A protein surface that mixes hydrophobic and charged side chains poses a double problem: a binder has to cover the nonpolar groups without stranding the neighboring charges away from water. The site considered here, on the protein SprT from Pseudomonas fluorescens, is such a surface, with phenylalanines and leucines lying among glutamate, lysine and arginine. A helical minibinder of 65 residues is varied against it, and each variant is made from, and compared with, the best design so far, called the current lead. Every structure and outcome described here comes from prediction rather than measurement.

The target sequence is: MPEQLNTRVEDCFQLAESFFKRPFKRPVVSLKLRGQKAGVAHLHENLLRFNPQLYRENTEDFLKQTVAHEVAHLIAHQLFGERIQPHGEEWQLIMRGVYELPPNRCHTYDVKRRSVTRYIYRCPCAESDFPFSAQRHKLVAQGRRYLCRRCRQTLVYSGETRVE

The starting binder sequence is: MRKFSEEEKELFLRFFEEVGKFYPGLARVARLLRNSKNFDGKVYRLFKNKEFRELFEEFLRELRQ

Modelled complex:
């Protein structure tokens, strides 16, 4: 578990405790989350799940905004119970008042793929590069041909790779 | 869970507004409660917390002086 992530979760709870003058129960924090969601708050279980890929790719903003977003759900639940809208007035009060952050309902990161090797293909008619995936590069090695849409000539491997 | 009378509702709002002069988070709770469709339920949930009950009891003692 990244130490900065746990520290920020604790900071968010301490800010809420100072703001509301009462204790709040600390959650279990998990890194078992993948896909496009940065975090999920499980109110009944008092559990936070964070996406480690999106954390690594967006560390500063994730610590600032995503952690507060998810903690605010737990704080709102502990204050007001289950009969509230997830991003309603209660959650918004906490985001604005406790964390001084905009209460954006849909705070998502672009899903960044891990660094990947691209195989650069070229056509005589264009100065632009045609980066192929490893899969497509393998298919060319197996005989597949890809045409330039502009001049309709076969794209040829340049011998260059690029890490993206 | 009983419904609060209008006098009781005003007392709870006054509590959060007055204590909110010292604890800004509680002032924001007052504004939220004033516009709430579920006033009674929110108050019951808030006062499940011992610290809020203690503050409310102190507020009531101050009124009786």

The starting binder meets the target largely through its second and third helices. Helix 2 lays R28, V29 and L32 across target residues F19, F20, F80, E89, E90 and L93, while helix 3 gathers K42, R45 and L46 around the target's F80. The binder's Y23, N49, E51 and F52 touch the target loop running from K21 to P23.

The change L26->F, in helix 2, is computed to be strongly unfavorable. The leucine only grazes the target's F20, and a phenylalanine could in principle reach further toward that ring. The variant has no reliably predicted binding mode, however, so its contacts cannot show why the larger side chain is poorly tolerated here.

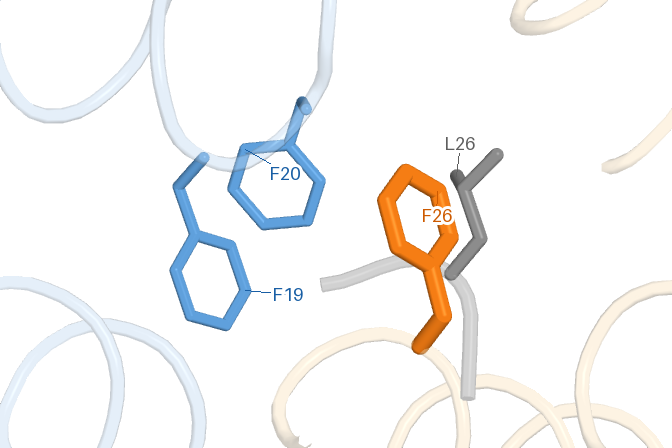
L26->F near target F19 and F20, with the old side chain in gray, the new one in orange and the target's residues in blue. Dashes in these pictures mark polar contacts in a single prediction; the text counts only contacts that most of the models share.

In helix 3, L46->F is also computed to be strongly unfavorable. The leucine rests against the target's L79 and F80, and with phenylalanine in its place the binder can no longer be positioned with confidence. Both side chains are hydrophobic, which suggests that the difficulty lies in the size or shape of the rigid ring.

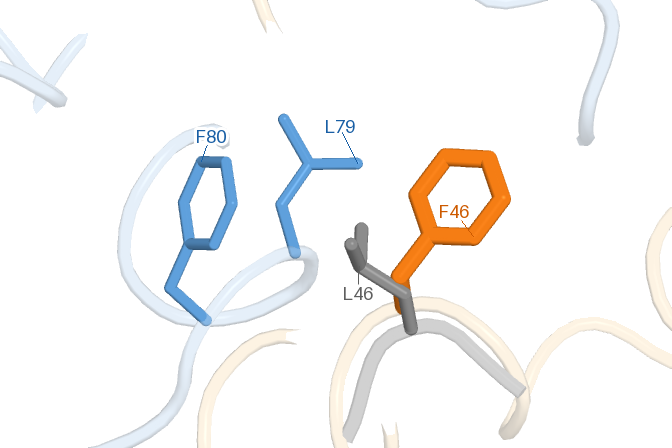
L46->F beside target L79 and F80, with the variant superimposed on the earlier design's pose.

The helix 4 change E51->Q is computed to be unfavorable. The glutamate lies against the target's P23, and the variant's placement is uncertain. Glutamine has nearly the same shape but no charge, so a plausible reading is that the binder loses an attraction to the target's neighboring K21 and R22.

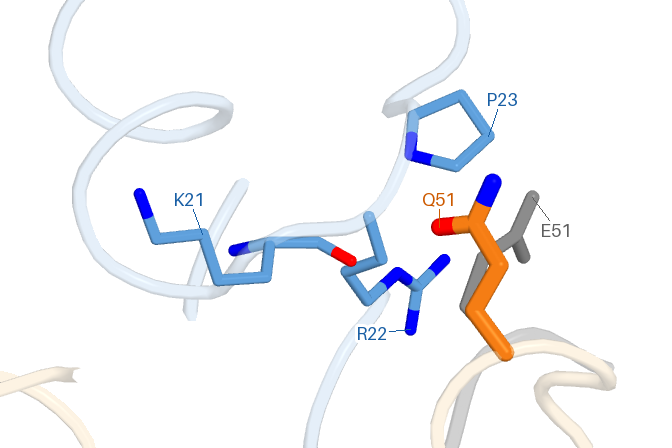
E51->Q and the target loop residues K21, R22 and P23.

V29->I, in helix 2, is computed to be strongly favorable, and this variant becomes the current lead. Isoleucine sits against the target's F20, as valine does, and the binder's P24 gains a contact with the target's F19. The change keeps the branched base of the side chain and adds a single carbon, which probably fills the space beside the aromatic ring more completely and helps seat the start of the helix.

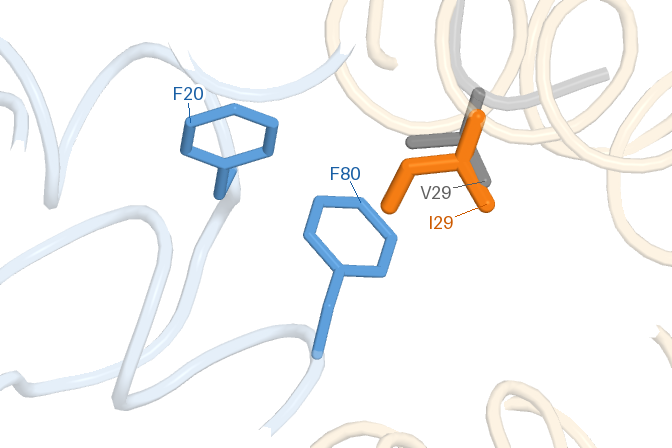
V29->I shown with target F20 and F80.

Made on the lead that now carries I29, L26->F is computed to be strongly unfavorable once more. The glancing contact between leucine and the target's F20 gives way to a complex with no dependable geometry. The extra carbon at binder position 29 is evidently not enough to make the ring acceptable.

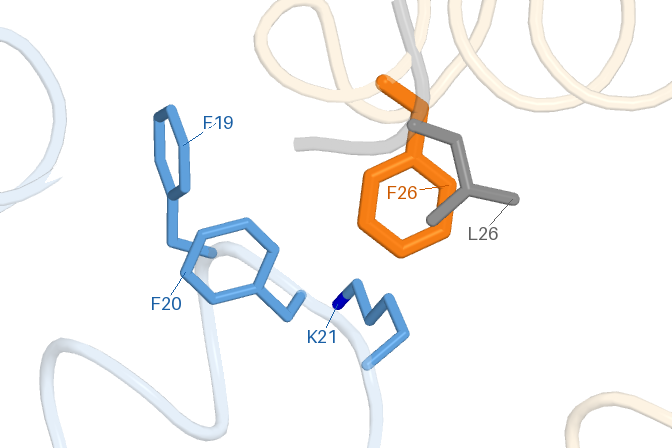
L26->F near target F19, F20 and K21, with the variant overlaid on the earlier design's pose.

The change F4->L, in the loop near the binder's N terminus, is computed to be highly unfavorable. F4 makes no persistent contact with the target, and the variant cannot be placed reliably. An indirect effect on the binder's own structure is possible, but the contacts do not explain the result.

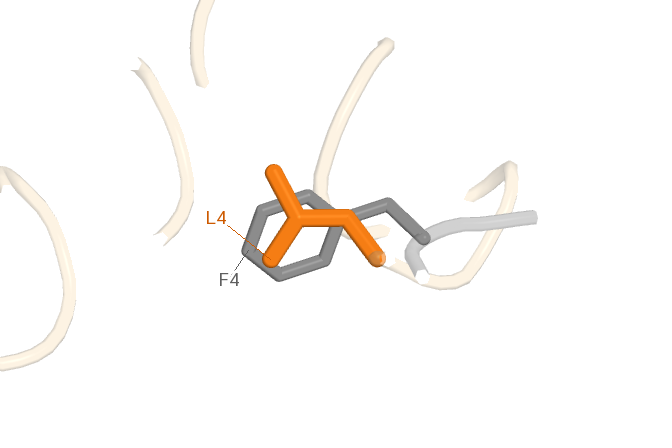
F4->L with the variant laid onto the earlier design's pose and no target residue close enough to be drawn.

K42->F, in helix 3, is computed to be unfavorable by a wide margin. Lysine does two jobs here: it lies against the target's F80 and E90, and its charged tip forms a salt bridge with that glutamate. Phenylalanine offers nonpolar surface but nothing to pair with a carboxylate. The missing charge is a likely contributor, although the variant yields no trustworthy complex in which to check this.

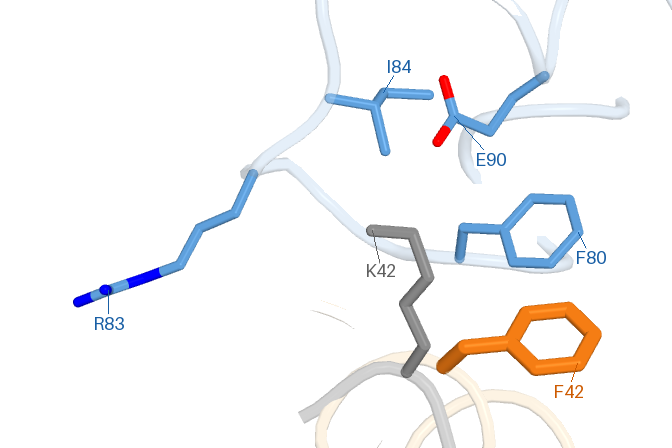
K42->F among target F80, R83, I84 and E90, with the variant superimposed on the earlier design's pose.

In helix 2, R28->L is computed to be favorable and joins I29 in the current lead. The arginine contacts the target's F19 and L93; leucine keeps both and also reaches the target's F20, while the binder's R31 comes to rest on L93. The partners of position 28 are all nonpolar, so a compact hydrocarbon side chain probably suits them better than a long one whose charge needs water or an acidic partner.

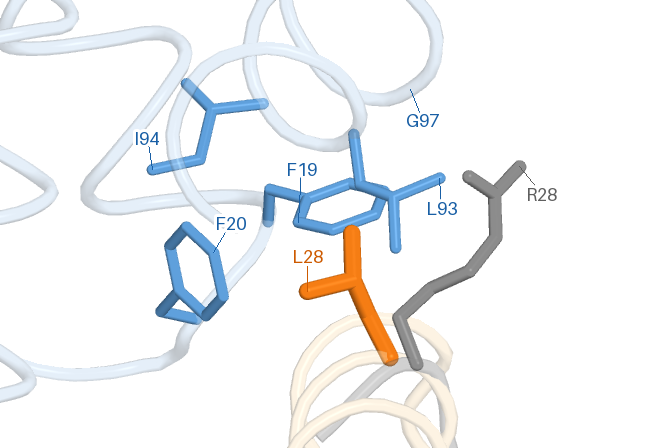
R28->L facing target F19, F20, L93, I94 and G97.

One helical turn further along, L32->F is computed to be strongly unfavorable. Leucine and phenylalanine touch the same target residues, F80, E89, E90 and L93, so no lost partner accounts for the difference. The flat, bulkier ring may simply fit less well where the hydrophobic patch meets the glutamates. Touching the same residues does not guarantee the same quality of packing.

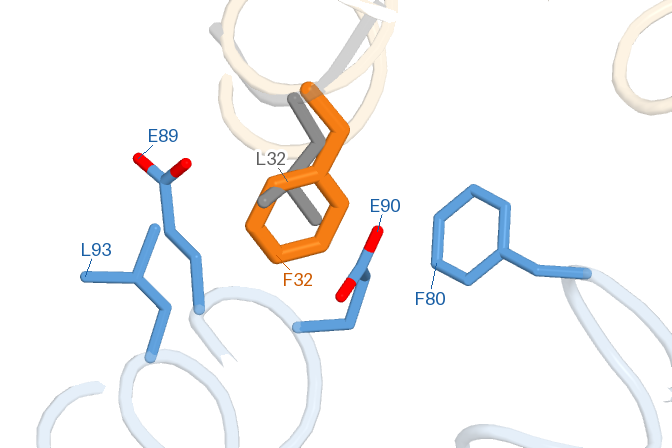
L32->F shown with target F80, E89, E90 and L93.

The combination R31->M + K42->V is computed to be highly unfavorable. In the current lead, R31 of helix 2 leans on the target's L93, and K42 contacts the target's F80 while pairing with E90. The variant, which has no well-defined bound position, gives up two positive charges, and valine is much shorter than lysine. Loss of the salt bridge is a reasonable suspect, but the effects of the two changes cannot be separated.

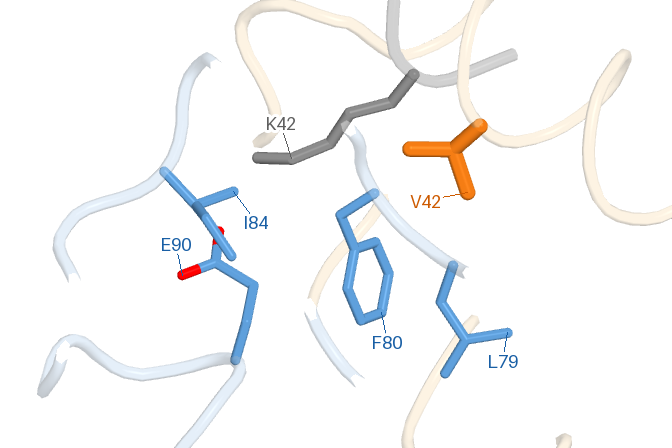
K42->V near target L79, F80, I84 and E90.

N38->Q + K42->M is computed to be unfavorable. At binder position 38, in a loop, both amides only brush the target's R83. Methionine at 42 keeps the contact with the target's F80 but loses both the packing and the salt bridge with E90, and the binder's L28 slips off the target's F20. Although neither change is isolated, the result fits the view that a flexible nonpolar chain can do only part of the lysine's work.

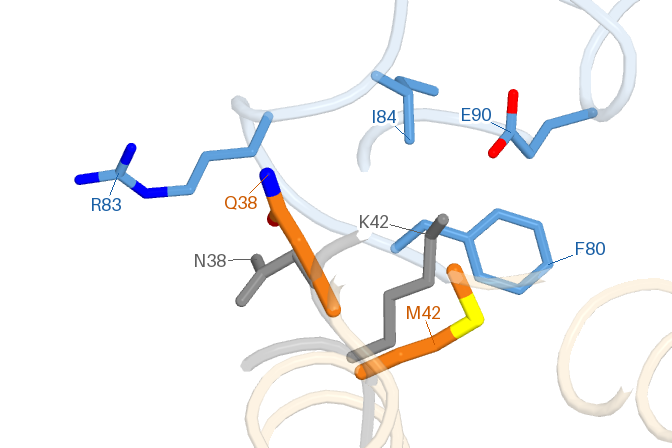
N38->Q + K42->M shown with target F80, R83, I84 and E90.

N35->T, in helix 2, is computed to be neutral, and the current lead is retained. Asparagine has no lasting contact with the target, whereas threonine forms a hydrogen bond to the target's E89. Such a bond may bring little net gain because both groups must give up hydrogen bonds to water in order to make it.

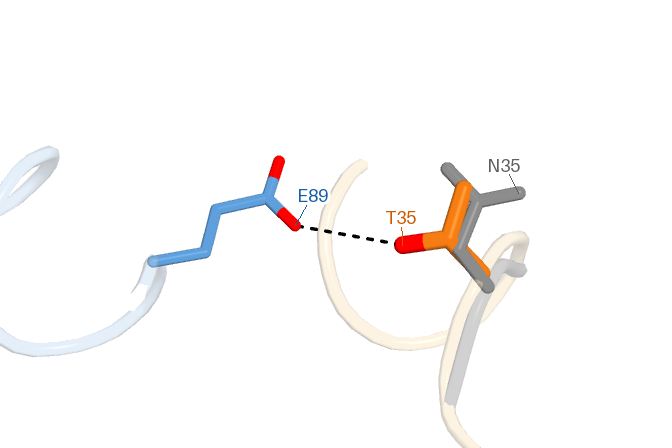
N35->T beside target E89.

The helix 1 change F22->E is computed to make essentially no difference and is not carried forward. Neither side chain engages the target steadily, which may be why so large a shift in chemistry is tolerated. Elsewhere, the binder's L28 loses the target's F20 and its I29 loses the target's F80, a contact present in the current lead. Those particular contacts therefore appear dispensable.

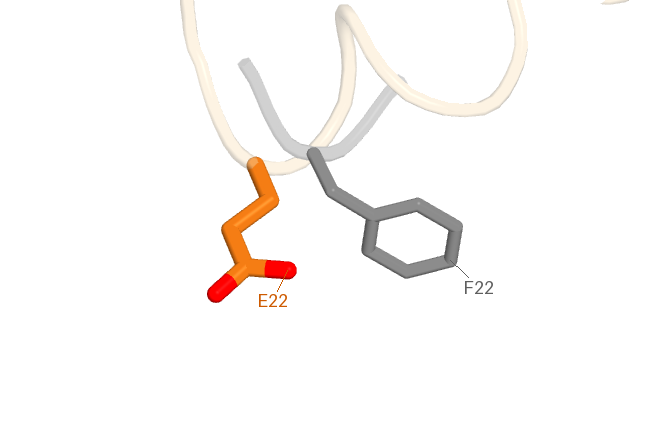
F22->E on the binder, with no target residue near enough to be drawn.

G25->W + F52->Y is computed to be strongly unfavorable. G25, near the start of helix 2, makes a backbone-to-backbone hydrogen bond with the target's F19, and F52 of helix 4 lies against the target's R22 and L79. No convincing bound arrangement is predicted for the variant. Tryptophan could obstruct the close approach of backbones that glycine allows, but the added tyrosine hydroxyl could also be responsible.

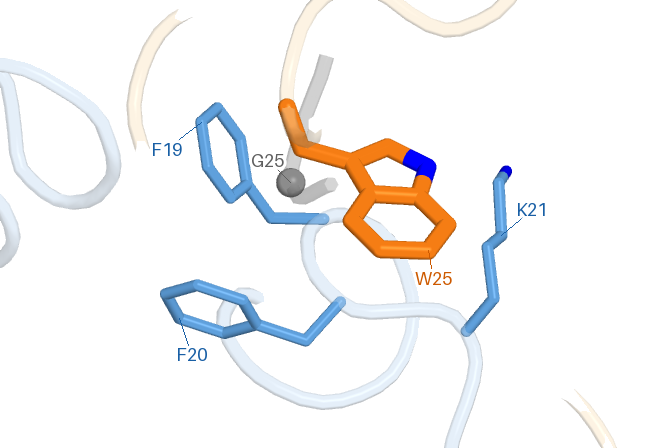
G25->W next to target F19, F20 and K21.

The paired change I29->M + L46->I is computed to be unfavorable by a large margin. In the current lead, I29 contacts the target's F20 and F80, and L46 contacts its L79 and F80; the variant's contacts cannot be assigned with confidence. One change removes a branch next to the backbone and the other introduces one. Since both remain nonpolar, shape seems to matter at one or both positions.

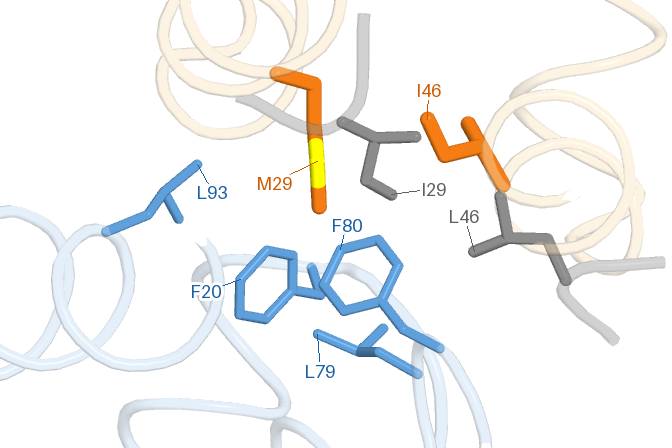
I29->M + L46->I among target F20, L79, F80 and L93.

On the lead containing both L28 and I29, F4->L is computed to be neutral and is not kept. Neither residue at this loop position holds a contact with the target. The same change is highly unfavorable in the design that still has R28, and the contacts offer no reason for the difference, so that result is weak evidence that the position needs phenylalanine.

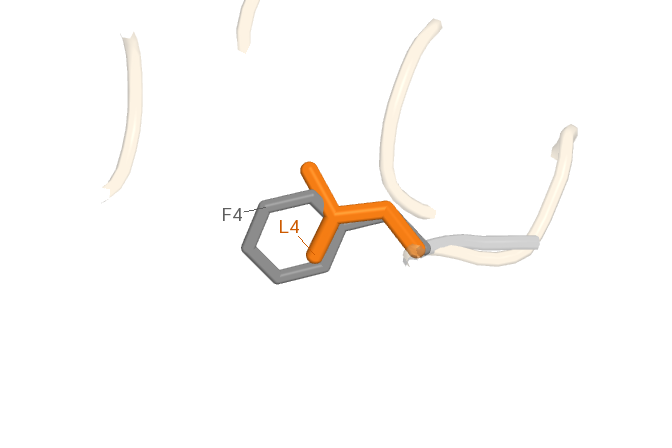
F4->L on the binder, with no target residue within drawing distance.

In helix 2, L32->N is computed to be strongly unfavorable. Asparagine stays in touch with the target's F80 and E90 and gains a hydrogen bond to E90, but it loses the leucine's contacts with the target's E89 and L93. The polar bond apparently cannot repay the lost packing. Taken with the phenylalanine variant, this suggests that position 32 calls for a nonpolar side chain of about leucine's size and shape.

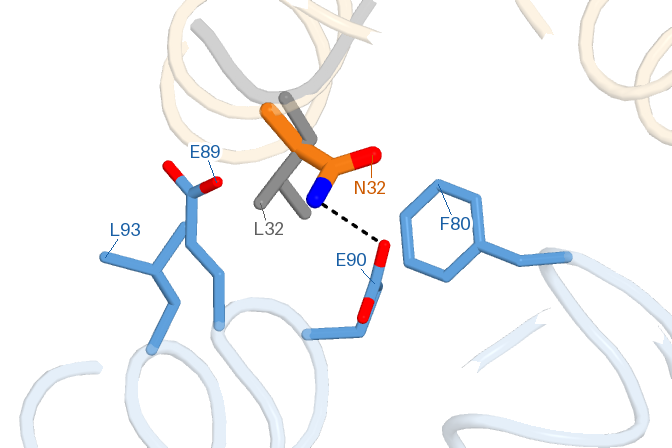
L32->N shown with target F80, E89, E90 and L93.

L26->F + N35->T, both in helix 2, is computed to be favorable and gives the new lead. F26 packs against the target's F20, which leucine only grazes, while T35 now just skims the target's E89. The surrounding contacts shift as well: the binder's L28 gains the target's G97 and its L55 gains the target's K21, whereas binder residues L28, I29 and R31 lose their contacts with target F20, F80 and L93, respectively.

N35->T alone is neutral on the same background, which points to a role for F26, by itself or together with the threonine. Yet L26->F is strongly unfavorable in both designs that contain R28 and N35. The ring may be accommodated only once L28, T35 or both are present, and these variants do not distinguish among those possibilities.

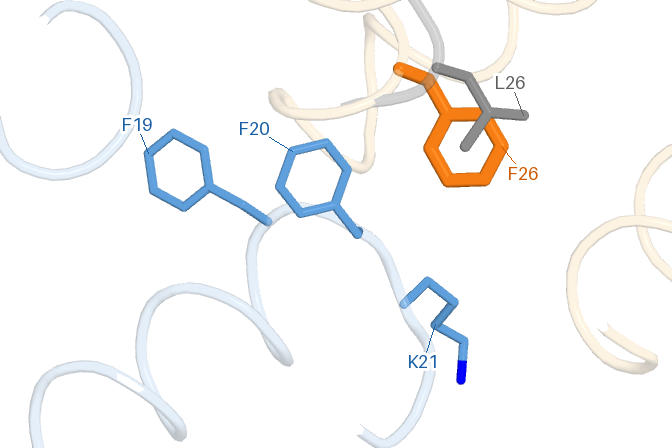
L26->F shown with target F19, F20 and K21.

This variant is the best of the series. It carries L26->F + R28->L + V29->I + N35->T, all in helix 2, and is computed to be far more favorable than the starting design, with a confidently predicted interface.

Its sequence is: MRKFSEEEKELFLRFFEEVGKFYPGFALIARLLRTSKNFDGKVYRLFKNKEFRELFEEFLRELRQ

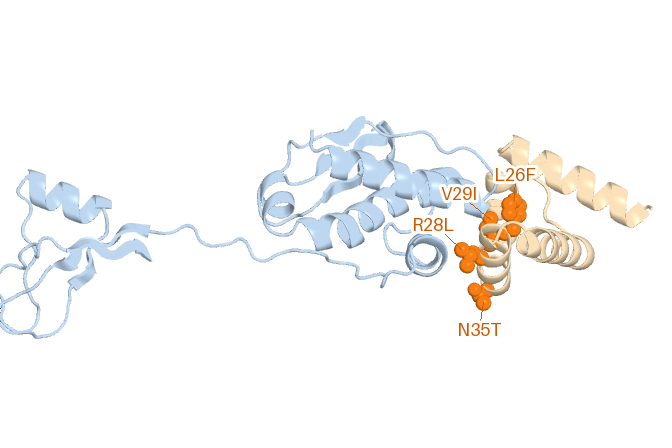
The whole final complex, with the target in pale blue, the binder in pale orange and the side chains that differ from the start as orange spheres.

Against this site, the predictions favor a closely fitted hydrophobic face over the target's F19, F20, L79, F80 and L93. On the binder, that means leucine rather than arginine at 28, isoleucine rather than valine at 29, and leucines at 32 and 46. Phenylalanine at 26 can add packing on the target's F20, but is supported only in the company of L28, I29 and T35. Glycine at 25 is worth retaining for its backbone hydrogen bond to the target's F19, although it is changed only as part of a pair.

Around that face, the predictions favor complementary charge: a lysine at binder position 42, which lies on the target's F80 and pairs with its E90, and a glutamate at 51, beside the target's basic loop. They argue against aromatic rings at binder positions 32 and 46, a small polar residue at 32, and uncharged replacements at 42 or 51. They also give no support for trading nonpolar packing for an extra hydrogen bond at the edge of the site.